Scientist: The site on this target, a DUF7683 domain-containing protein from Nocardiopsaceae, features a tryptophan in a glutamate-rich loop. The binder is an antibody Fv.

The target sequence: MSLRREVCGYDRETEWQVWSTPIDEESARSLARLLDTGDDEDLVFVYSLEGRALEEAARLAGFRPRPDREYTLEAFAPGT

The starting heavy and light chains: VH: QITLKESGPTLVKPTQTLTLTCTFSGFIFNTGAIRLSWIRQPPGKALEWLASISADDRKSYNPSLKSRLTVTKDTSKNQVVLTMTNMDPVDTATYYCARRNIHYFEYWGQGTLVTVSS VL: DIQMTQSPSSLSTSVGDRVTITCRASQDIGRRLAWYQQKPGKAPKLLIYDIVNLWSGVASRFSGSGSGTDFTFTISSLQPEDVATYFCQQGVPRPYTFGQGTKLEIK

Co-folded model of the target and the binder:
Amino acid sequence: MSLRREVCGYDRETEWQVWSTPIDEESARSLARLLDTGDDEDLVFVYSLEGRALEEAARLAGFRPRPDREYTLEAFAPGT
Amino acid sequence: QITLKESGPTLVKPTQTLTLTCTFSGFIFNTGAIRLSWIRQPPGKALEWLASISADDRKSYNPSLKSRLTVTKDTSKNQVVLTMTNMDPVDTATYYCARRNIHYFEYWGQGTLVTVSS
Amino acid sequence: DIQMTQSPSSLSTSVGDRVTITCRASQDIGRRLAWYQQKPGKAPKLLIYDIVNLWSGVASRFSGSGSGTDFTFTISSLQPEDVATYFCQQGVPRPYTFGQGTKLEIK
Repeated sequence: MSLRREVCGYDRETEWQVWSTPIDEESARSLARLLDTGDDEDLVFVYSLEGRALEEAARLAGFRPRPDREYTLEAFAPGT
Repeated sequence: QITLKESGPTLVKPTQTLTLTCTFSGFIFNTGAIRLSWIRQPPGKALEWLASISADDRKSYNPSLKSRLTVTKDTSKNQVVLTMTNMDPVDTATYYCARRNIHYFEYWGQGTLVTVSS
Repeated sequence: DIQMTQSPSSLSTSVGDRVTITCRASQDIGRRLAWYQQKPGKAPKLLIYDIVNLWSGVASRFSGSGSGTDFTFTISSLQPEDVATYFCQQGVPRPYTFGQGTKLEIK
């Protein structure tokens, strides 16, 4: 089963999720090369997107990062 | 391998200040969504989040306890320190250090029981 | 603050039985719900995050479901090593809150 993948945005002060956008499997795998994924072959953990990784995520998923947000790469089980 | 270990006194008297240290290893605490956190559990009761600190020194506190809590870090020693003032017998609990991503506490220390008694 | 209420508070059942524990949030928490296992004298261990996702190394007999305010944790076939207290946690903003726990025992 393929995972659903998103880039998620959180308000830095409130920590509420305020935004998300889908990202395809190929783009998520490309981002993983800029992340410390360790043994997470399926990329199921939550990863912080900062610096170059955030720039690349913005390019791949087509969004403009806001300085008042934190961003993550997240995965969700299919059909859930 | 990620480890966290709590250290500090196991017995304090009412009104004293508690200082606990968490020493961690196995990950880089530099930036990102990771927060080092303190959670306590009174005997037989629910877990209660106390405080978190990020690598860039952003701090958050449980509002019900904020006036009594201070969290700090020493990145050169891989340590996070909790200070809790004006201890009372109701504060008797096991105190845990945990690593939080944005949402969840993914790695926990073994905990240390702190008893507050005269 | 968001209260997390679990049911039942304790449960005694047999090896091989299906176990179901529920958790109710006092307001909509979206998908930000986790389940933890805490064995006697030990620290909590994350089992499930975002309602349904198994954490690394967690056995497939554990599962979760639900949405919004009502959530369910299931052990499909209880094993002896599953004796523990189980609790939910909401992962929305501060303060993060936990259910009071469900103590699971084997008959």

Colleague: That tryptophan is W16. Binder residues carry the label heavy or light and are numbered sequentially along each chain; all others belong to the target. Every structure, gain, loss and tie here is a computed estimate, not a measurement.

Scientist: Suppose heavy R58F is introduced in CDR-H2. What happens to binding?

Colleague: Little change is predicted, so the start remains the current lead. The arginine forms a salt bridge with target E70 but sits near the positive R12. Phenylalanine rests against R12 and E13 instead. Losing an attraction and a repulsion together may roughly cancel out.

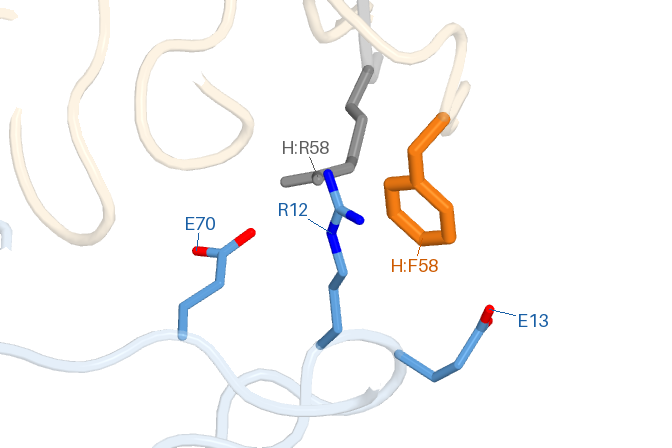
Heavy R58F, with the old side chain gray, the new one orange, and target R12, E13 and E70 blue. Each close-up shows one of several predicted models, with close polar atoms joined by dashes; the text goes by what most predictions agree on, which may be fewer bonds.

Scientist: Does binding get worse or better with heavy R58F plus light R94L?

Colleague: Better, by prediction, and both changes enter the current lead. In CDR-L3, the arginine hydrogen-bonds to the backbone of target E13; leucine lies against E15 and makes a backbone-to-backbone hydrogen bond with T14. Since heavy R58F alone is neutral, the leucine seems to make the difference, perhaps by fitting this loop more closely.

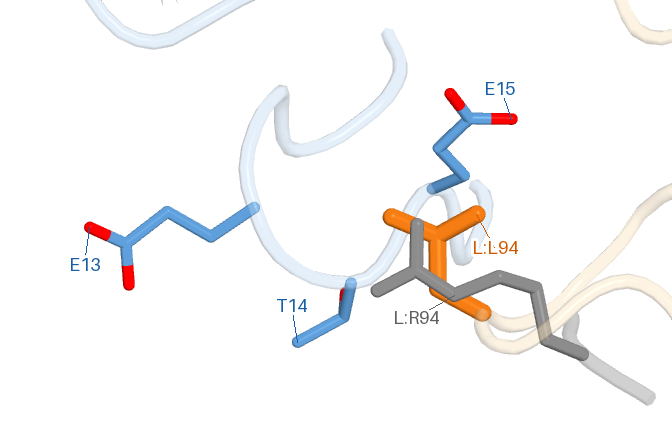
Light R94L beside target E13, T14 and E15.

Scientist: Would heavy T31N with light L54W, P93W and L94N make the binder better?

Colleague: Probably not; it looks far worse. In the current lead, heavy T31 touches target E50, light L54 grazes F45, light P93 rests on W16, and light L94 holds T14 and E15. This design has no reliable modelled placement, so I cannot say which contacts fail.

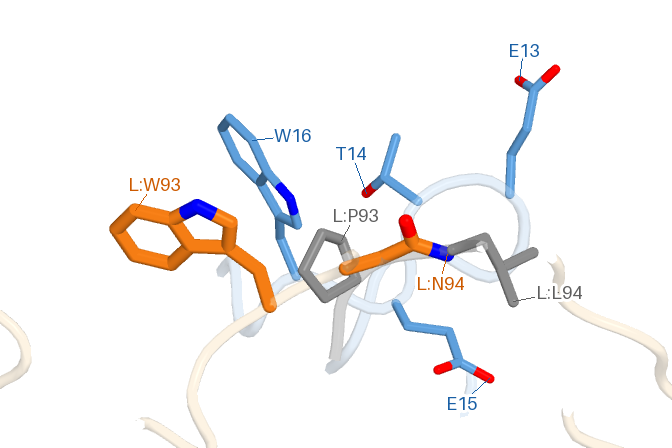
Light L94N and P93W beside target E13, T14, E15 and W16.

Scientist: Suppose we introduce heavy R35K, S54W and D56Q with light N53M. What happens?

Colleague: Binding is expected to weaken. Heavy R35 pairs with target E15 and E70, and heavy D56 with R12, while heavy S54 and light N53 make little contact. Disturbing those charge pairs could be costly, but the new complex is too uncertain to show it.

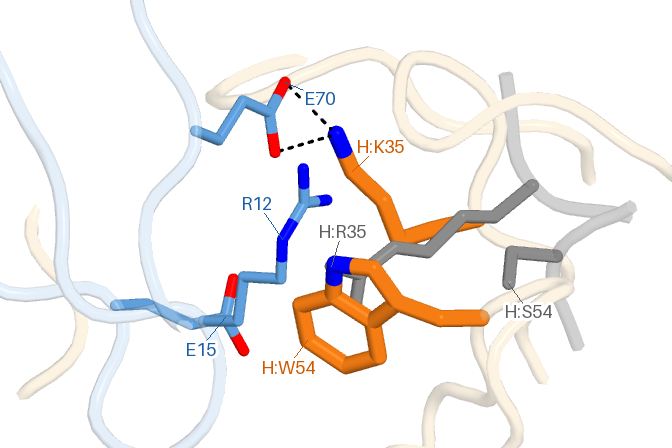
Heavy R35K and S54W near target R12, E15 and E70.

Scientist: Can you tell me whether binding gets worse or better with light Y96K?

Colleague: Far better, the prediction says, and this becomes the current lead. The CDR-L3 tyrosine touches target E15 and hydrogen-bonds to it; lysine makes a salt bridge there. A full positive charge probably suits that carboxylate better than a neutral hydroxyl does. Elsewhere, heavy I102 shifts from V46 onto Y10 and E15.

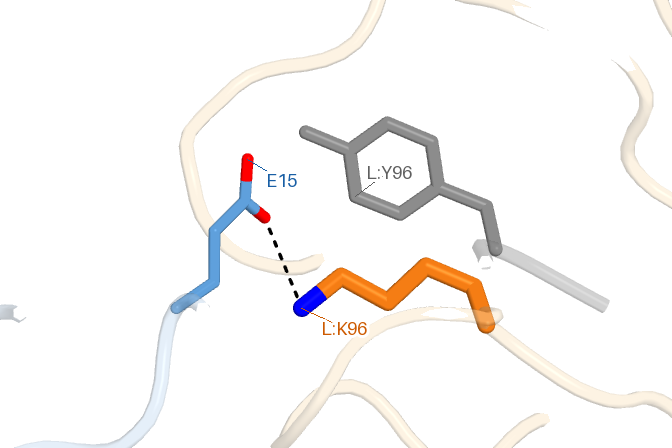
Light Y96K beside target E15.

Scientist: Would heavy G32L with light R31Y make the binder better?

Colleague: Probably, yes, and both are carried forward. In CDR-H1, leucine keeps glycine's backbone hydrogen bond to target E50 and adds a side chain that leans on it. In CDR-L1, tyrosine gives up arginine's salt bridge with E74 but stays against F76. This design alone cannot divide the credit.

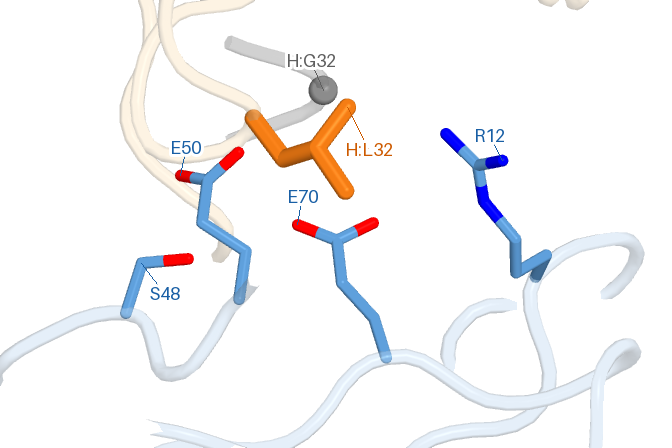
Heavy G32L among target R12, S48, E50 and E70.

Scientist: Suppose heavy N30Y and H103R come in with light R32Q and L94I. How does binding respond?

Colleague: It is predicted to weaken. Light R32 loses its salt bridge with target E74 and its hydrogen bond to Y10, and the glutamine bonds to Q17. Heavy R103 takes over those partners but lacks histidine's packing against Y10, which may be a poor exchange. Light I94 keeps leucine's contacts, and heavy Y30 finds no lasting partner.

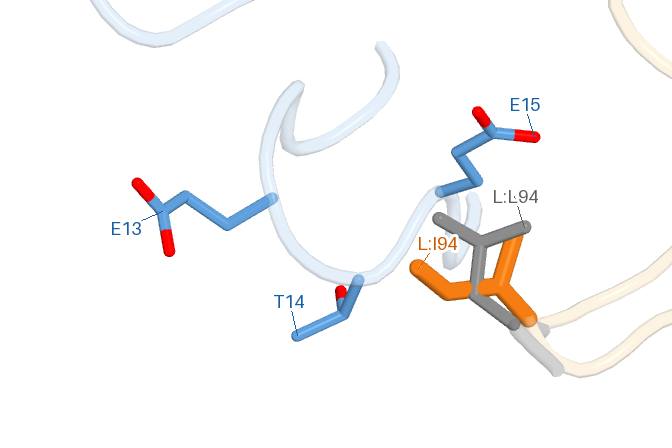
Light L94I beside target E13, T14 and E15.

Scientist: Is binding worse or better with light V92Y?

Colleague: Worse, as modelled. Valine and tyrosine both sit against target W16 from CDR-L3, so the contacts do not explain the drop. The larger ring may simply fit less comfortably.

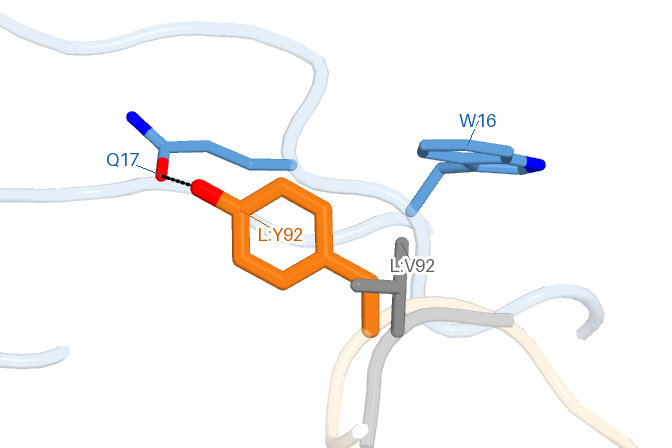
Light V92Y beside target W16 and Q17.

Scientist: Would heavy S54R and F58Y improve the binder?

Colleague: Probably not; it looks worse. Heavy S54 only brushes target R12, whereas arginine reaches E70 for a salt bridge and brings its charge close to R12. Heavy Y58 keeps the contact with R12 but loses E13. Either repulsion or lost packing could be responsible.

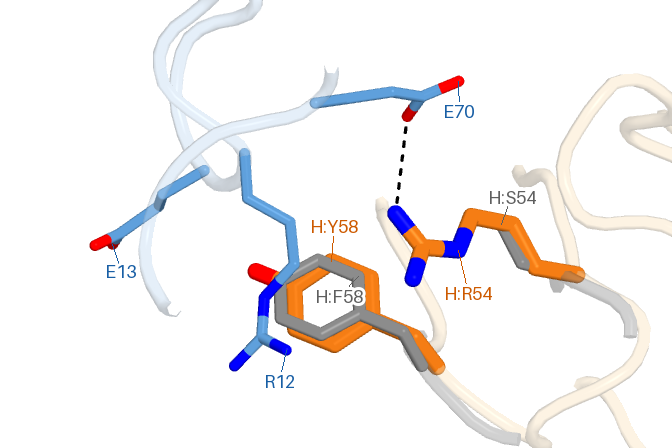
Heavy F58Y and S54R near target R12, E13 and E70.

Scientist: Suppose light Y31F is introduced. What happens to binding?

Colleague: Hardly any change is expected, and the current lead keeps tyrosine. Either ring lies against target F76, which suggests the hydroxyl contributes little.

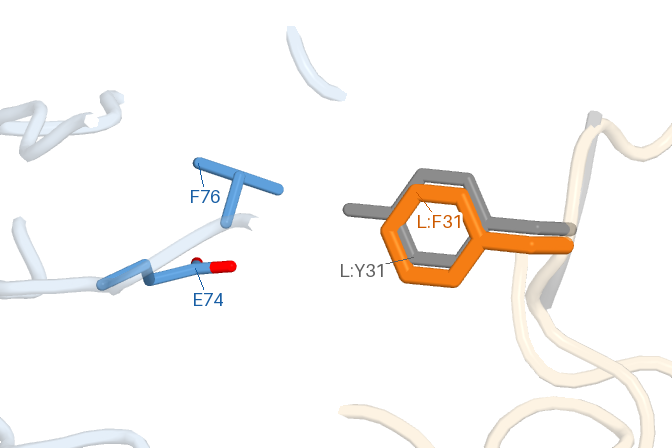
Light Y31F beside target E74 and F76.

Scientist: Does binding get worse or better with heavy L32G?

Colleague: Worse, by prediction, so leucine stays. Returning to glycine preserves the backbone hydrogen bond to target E50 but removes the packing against it. This isolates a benefit of leucine, probably from covering E50, and perhaps from making the loop less flexible.

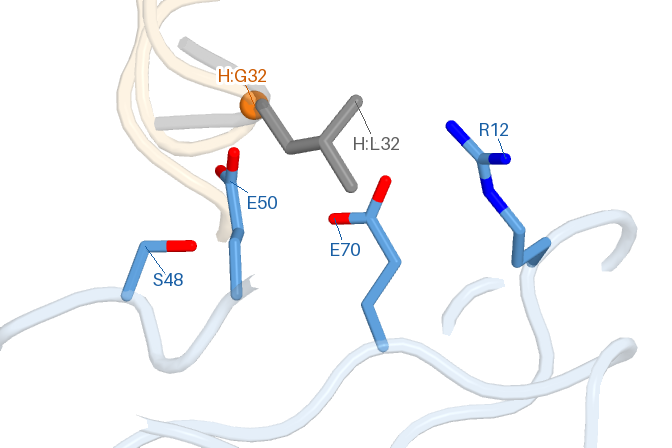
Heavy L32G among target R12, S48, E50 and E70.

Scientist: Would light Q27A and P93W make a better binder?

Colleague: Probably not; the pair looks worse. Light Q27 has only a glancing contact with target W16, which alanine loses. Tryptophan at light 93 still meets W16, as proline does. The contacts explain little, though proline's rigidity may help shape CDR-L3.

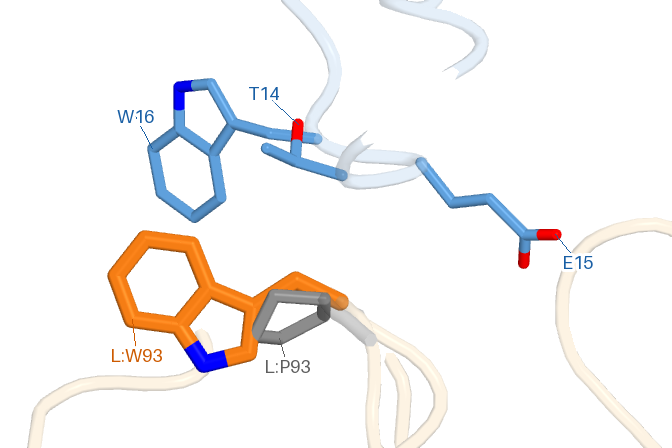
Light P93W beside target T14, E15 and W16.

Scientist: Suppose we introduce light V92F. What does binding do?

Colleague: It is expected to weaken. Phenylalanine keeps valine's contact with target W16 and also reaches Q17, to no benefit. Tyrosine loses here too, so aromatic bulk is a likelier problem than the hydroxyl.

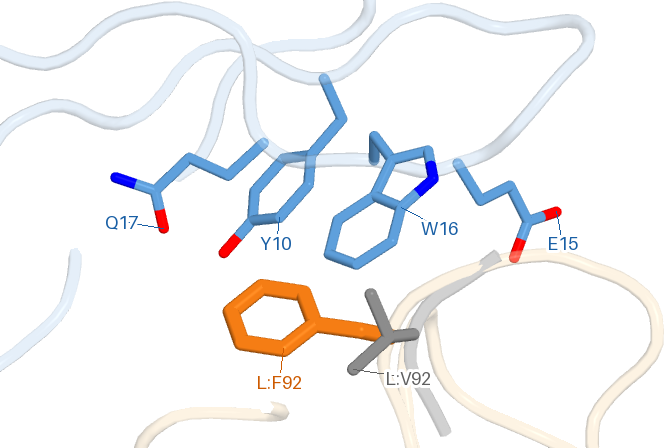
Light V92F among target Y10, E15, W16 and Q17.

Scientist: Can you tell me whether heavy T31H with light P93S binds worse or better?

Colleague: Worse, according to the prediction. Heavy T31 hydrogen-bonds to target E50, which histidine scarcely reaches. Serine at light 93 remains against W16 but lacks proline's constraint on the backbone. The lost bond, a looser loop or both could matter.

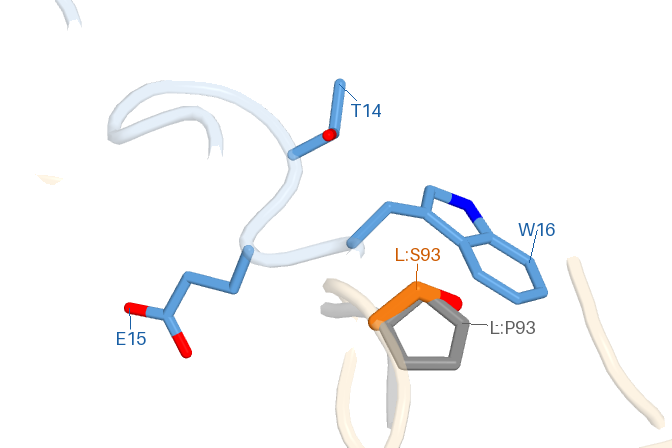
Light P93S beside target T14, E15 and W16.

Scientist: Would heavy S54P with light Y49W, P93R and L94D improve the binder?

Colleague: Probably not; it looks far worse. Heavy S54 and the framework residue light Y49 only skim the target, while light P93 and L94 sit against its T14 to W16 stretch. No dependable arrangement emerges for this design. An aspartate near target E15 might be repelled, but that is conjecture.

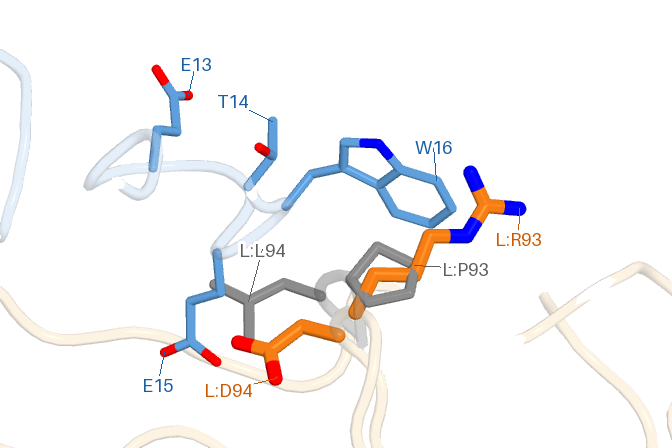
Light L94D and P93R beside target E13, T14, E15 and W16.

Scientist: Suppose heavy S54A and I102M are combined with light N53M and V92A. What happens?

Colleague: Binding is predicted to improve, and all four join the current lead. In CDR-H3, heavy I102 touches target Y10, while the longer, flexible methionine spans Y10, E15 and E70. In CDR-L2, light M53 meets A77, where asparagine has no stable contact. Light A92 stays on W16, and heavy A54 still just grazes R12. Broader packing may explain the gain, though no change is isolated.

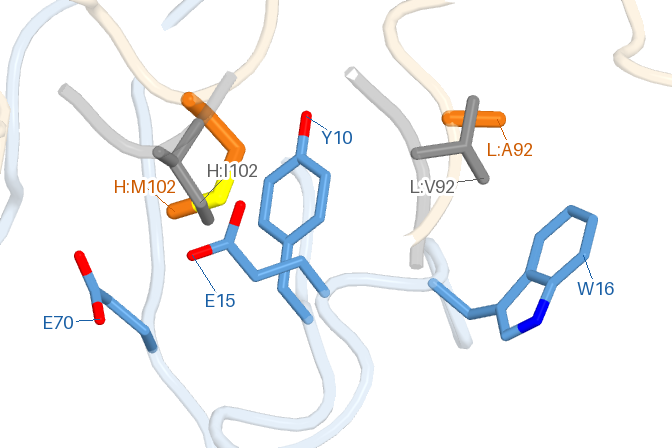
Heavy I102M and light V92A with target Y10, E15, W16 and E70.

Scientist: Is binding worse or better with heavy N101V and light P93R?

Colleague: Worse, as computed. Each position keeps its partner, target V46 for heavy 101 and W16 for light 93. The losses appear in CDR-H1: heavy T31 lets go of E50, heavy L32 of E70 and heavy A33 of Y47, although that alanine gains a backbone hydrogen bond to E70. The cost may therefore be indirect.

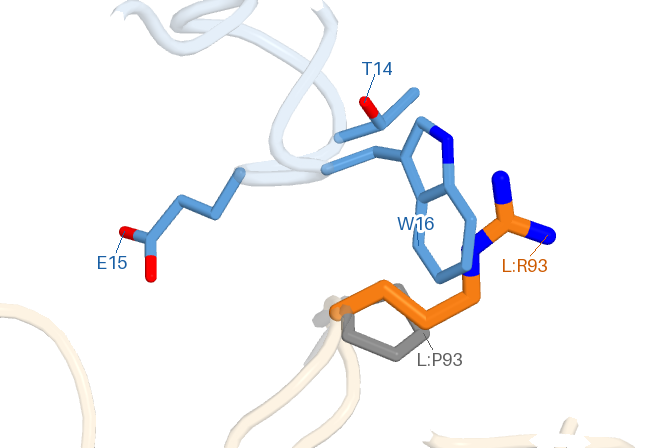
Light P93R beside target T14, E15 and W16.

Scientist: Would light Y31V, M53F, P93Q and K96N make the binder better?

Colleague: Probably not; it looks worse. Light V31 keeps target F76 and adds T80, light F53 keeps A77 and adds L3 and F76, and light Q93 stays on W16. However, light N96 loses the salt bridge with E15. Given lysine's large effect on its own, that loss is the main suspect.

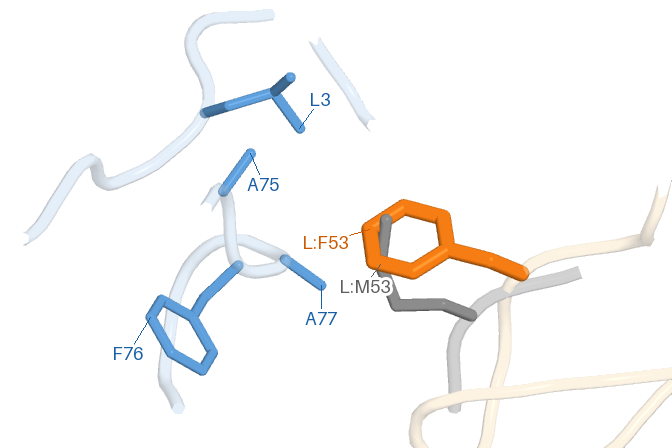
Light M53F among target L3, A75, F76 and A77.

Scientist: Which design is best overall?

Colleague: The current lead, which is predicted to bind far better than the start. It carries heavy G32L, S54A, R58F and I102M, with light R31Y, N53M, V92A, R94L and Y96K.

Its sequences: VH: QITLKESGPTLVKPTQTLTLTCTFSGFIFNTLAIRLSWIRQPPGKALEWLASIAADDFKSYNPSLKSRLTVTKDTSKNQVVLTMTNMDPVDTATYYCARRNMHYFEYWGQGTLVTVSS VL: DIQMTQSPSSLSTSVGDRVTITCRASQDIGYRLAWYQQKPGKAPKLLIYDIVMLWSGVASRFSGSGSGTDFTFTISSLQPEDVATYFCQQGAPLPKTFGQGTKLEIK

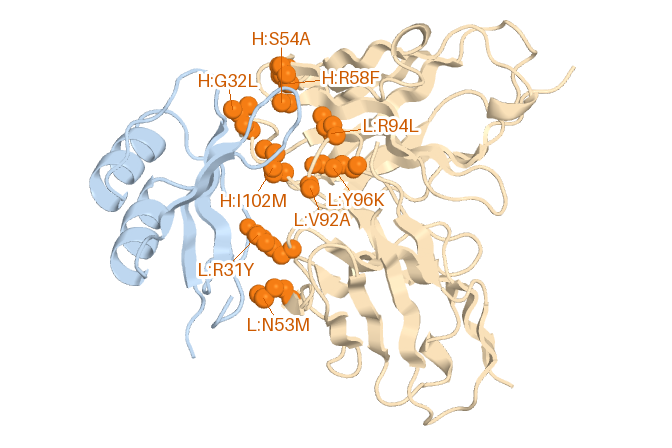
The whole final complex, with the target pale blue, the binder pale orange, and side chains that differ from the start as orange spheres.

Scientist: What does this target want from a binder?

Colleague: The predictions favor positive charges placed against its glutamates. The clearest case is lysine at light 96, facing target E15. Heavy R35 and R100 also pair with E15, heavy R35 with E70, and light R32 with E74. Near target R12, heavy D56 supplies the opposite charge, and arginine at heavy 54 or 58 shows no advantage.

Around those charges, they favor nonpolar packing: leucine at light 94 against T14 and E15, and leucine at heavy 32 against E50, beside the hydrogen bond from heavy T31. Tyrosine and phenylalanine serve about equally at light 31 against F76. Methionines at heavy 102 and light 53 have support only as part of a group.

At target W16, they favor compact side chains, with alanine or valine at light 92 and proline at light 93. They argue against aromatic rings at light 92, glycine at heavy 32, and giving up the charge at light 96. Replacing light P93 also looks risky, since every design that does so fares worse, although it is never the only change.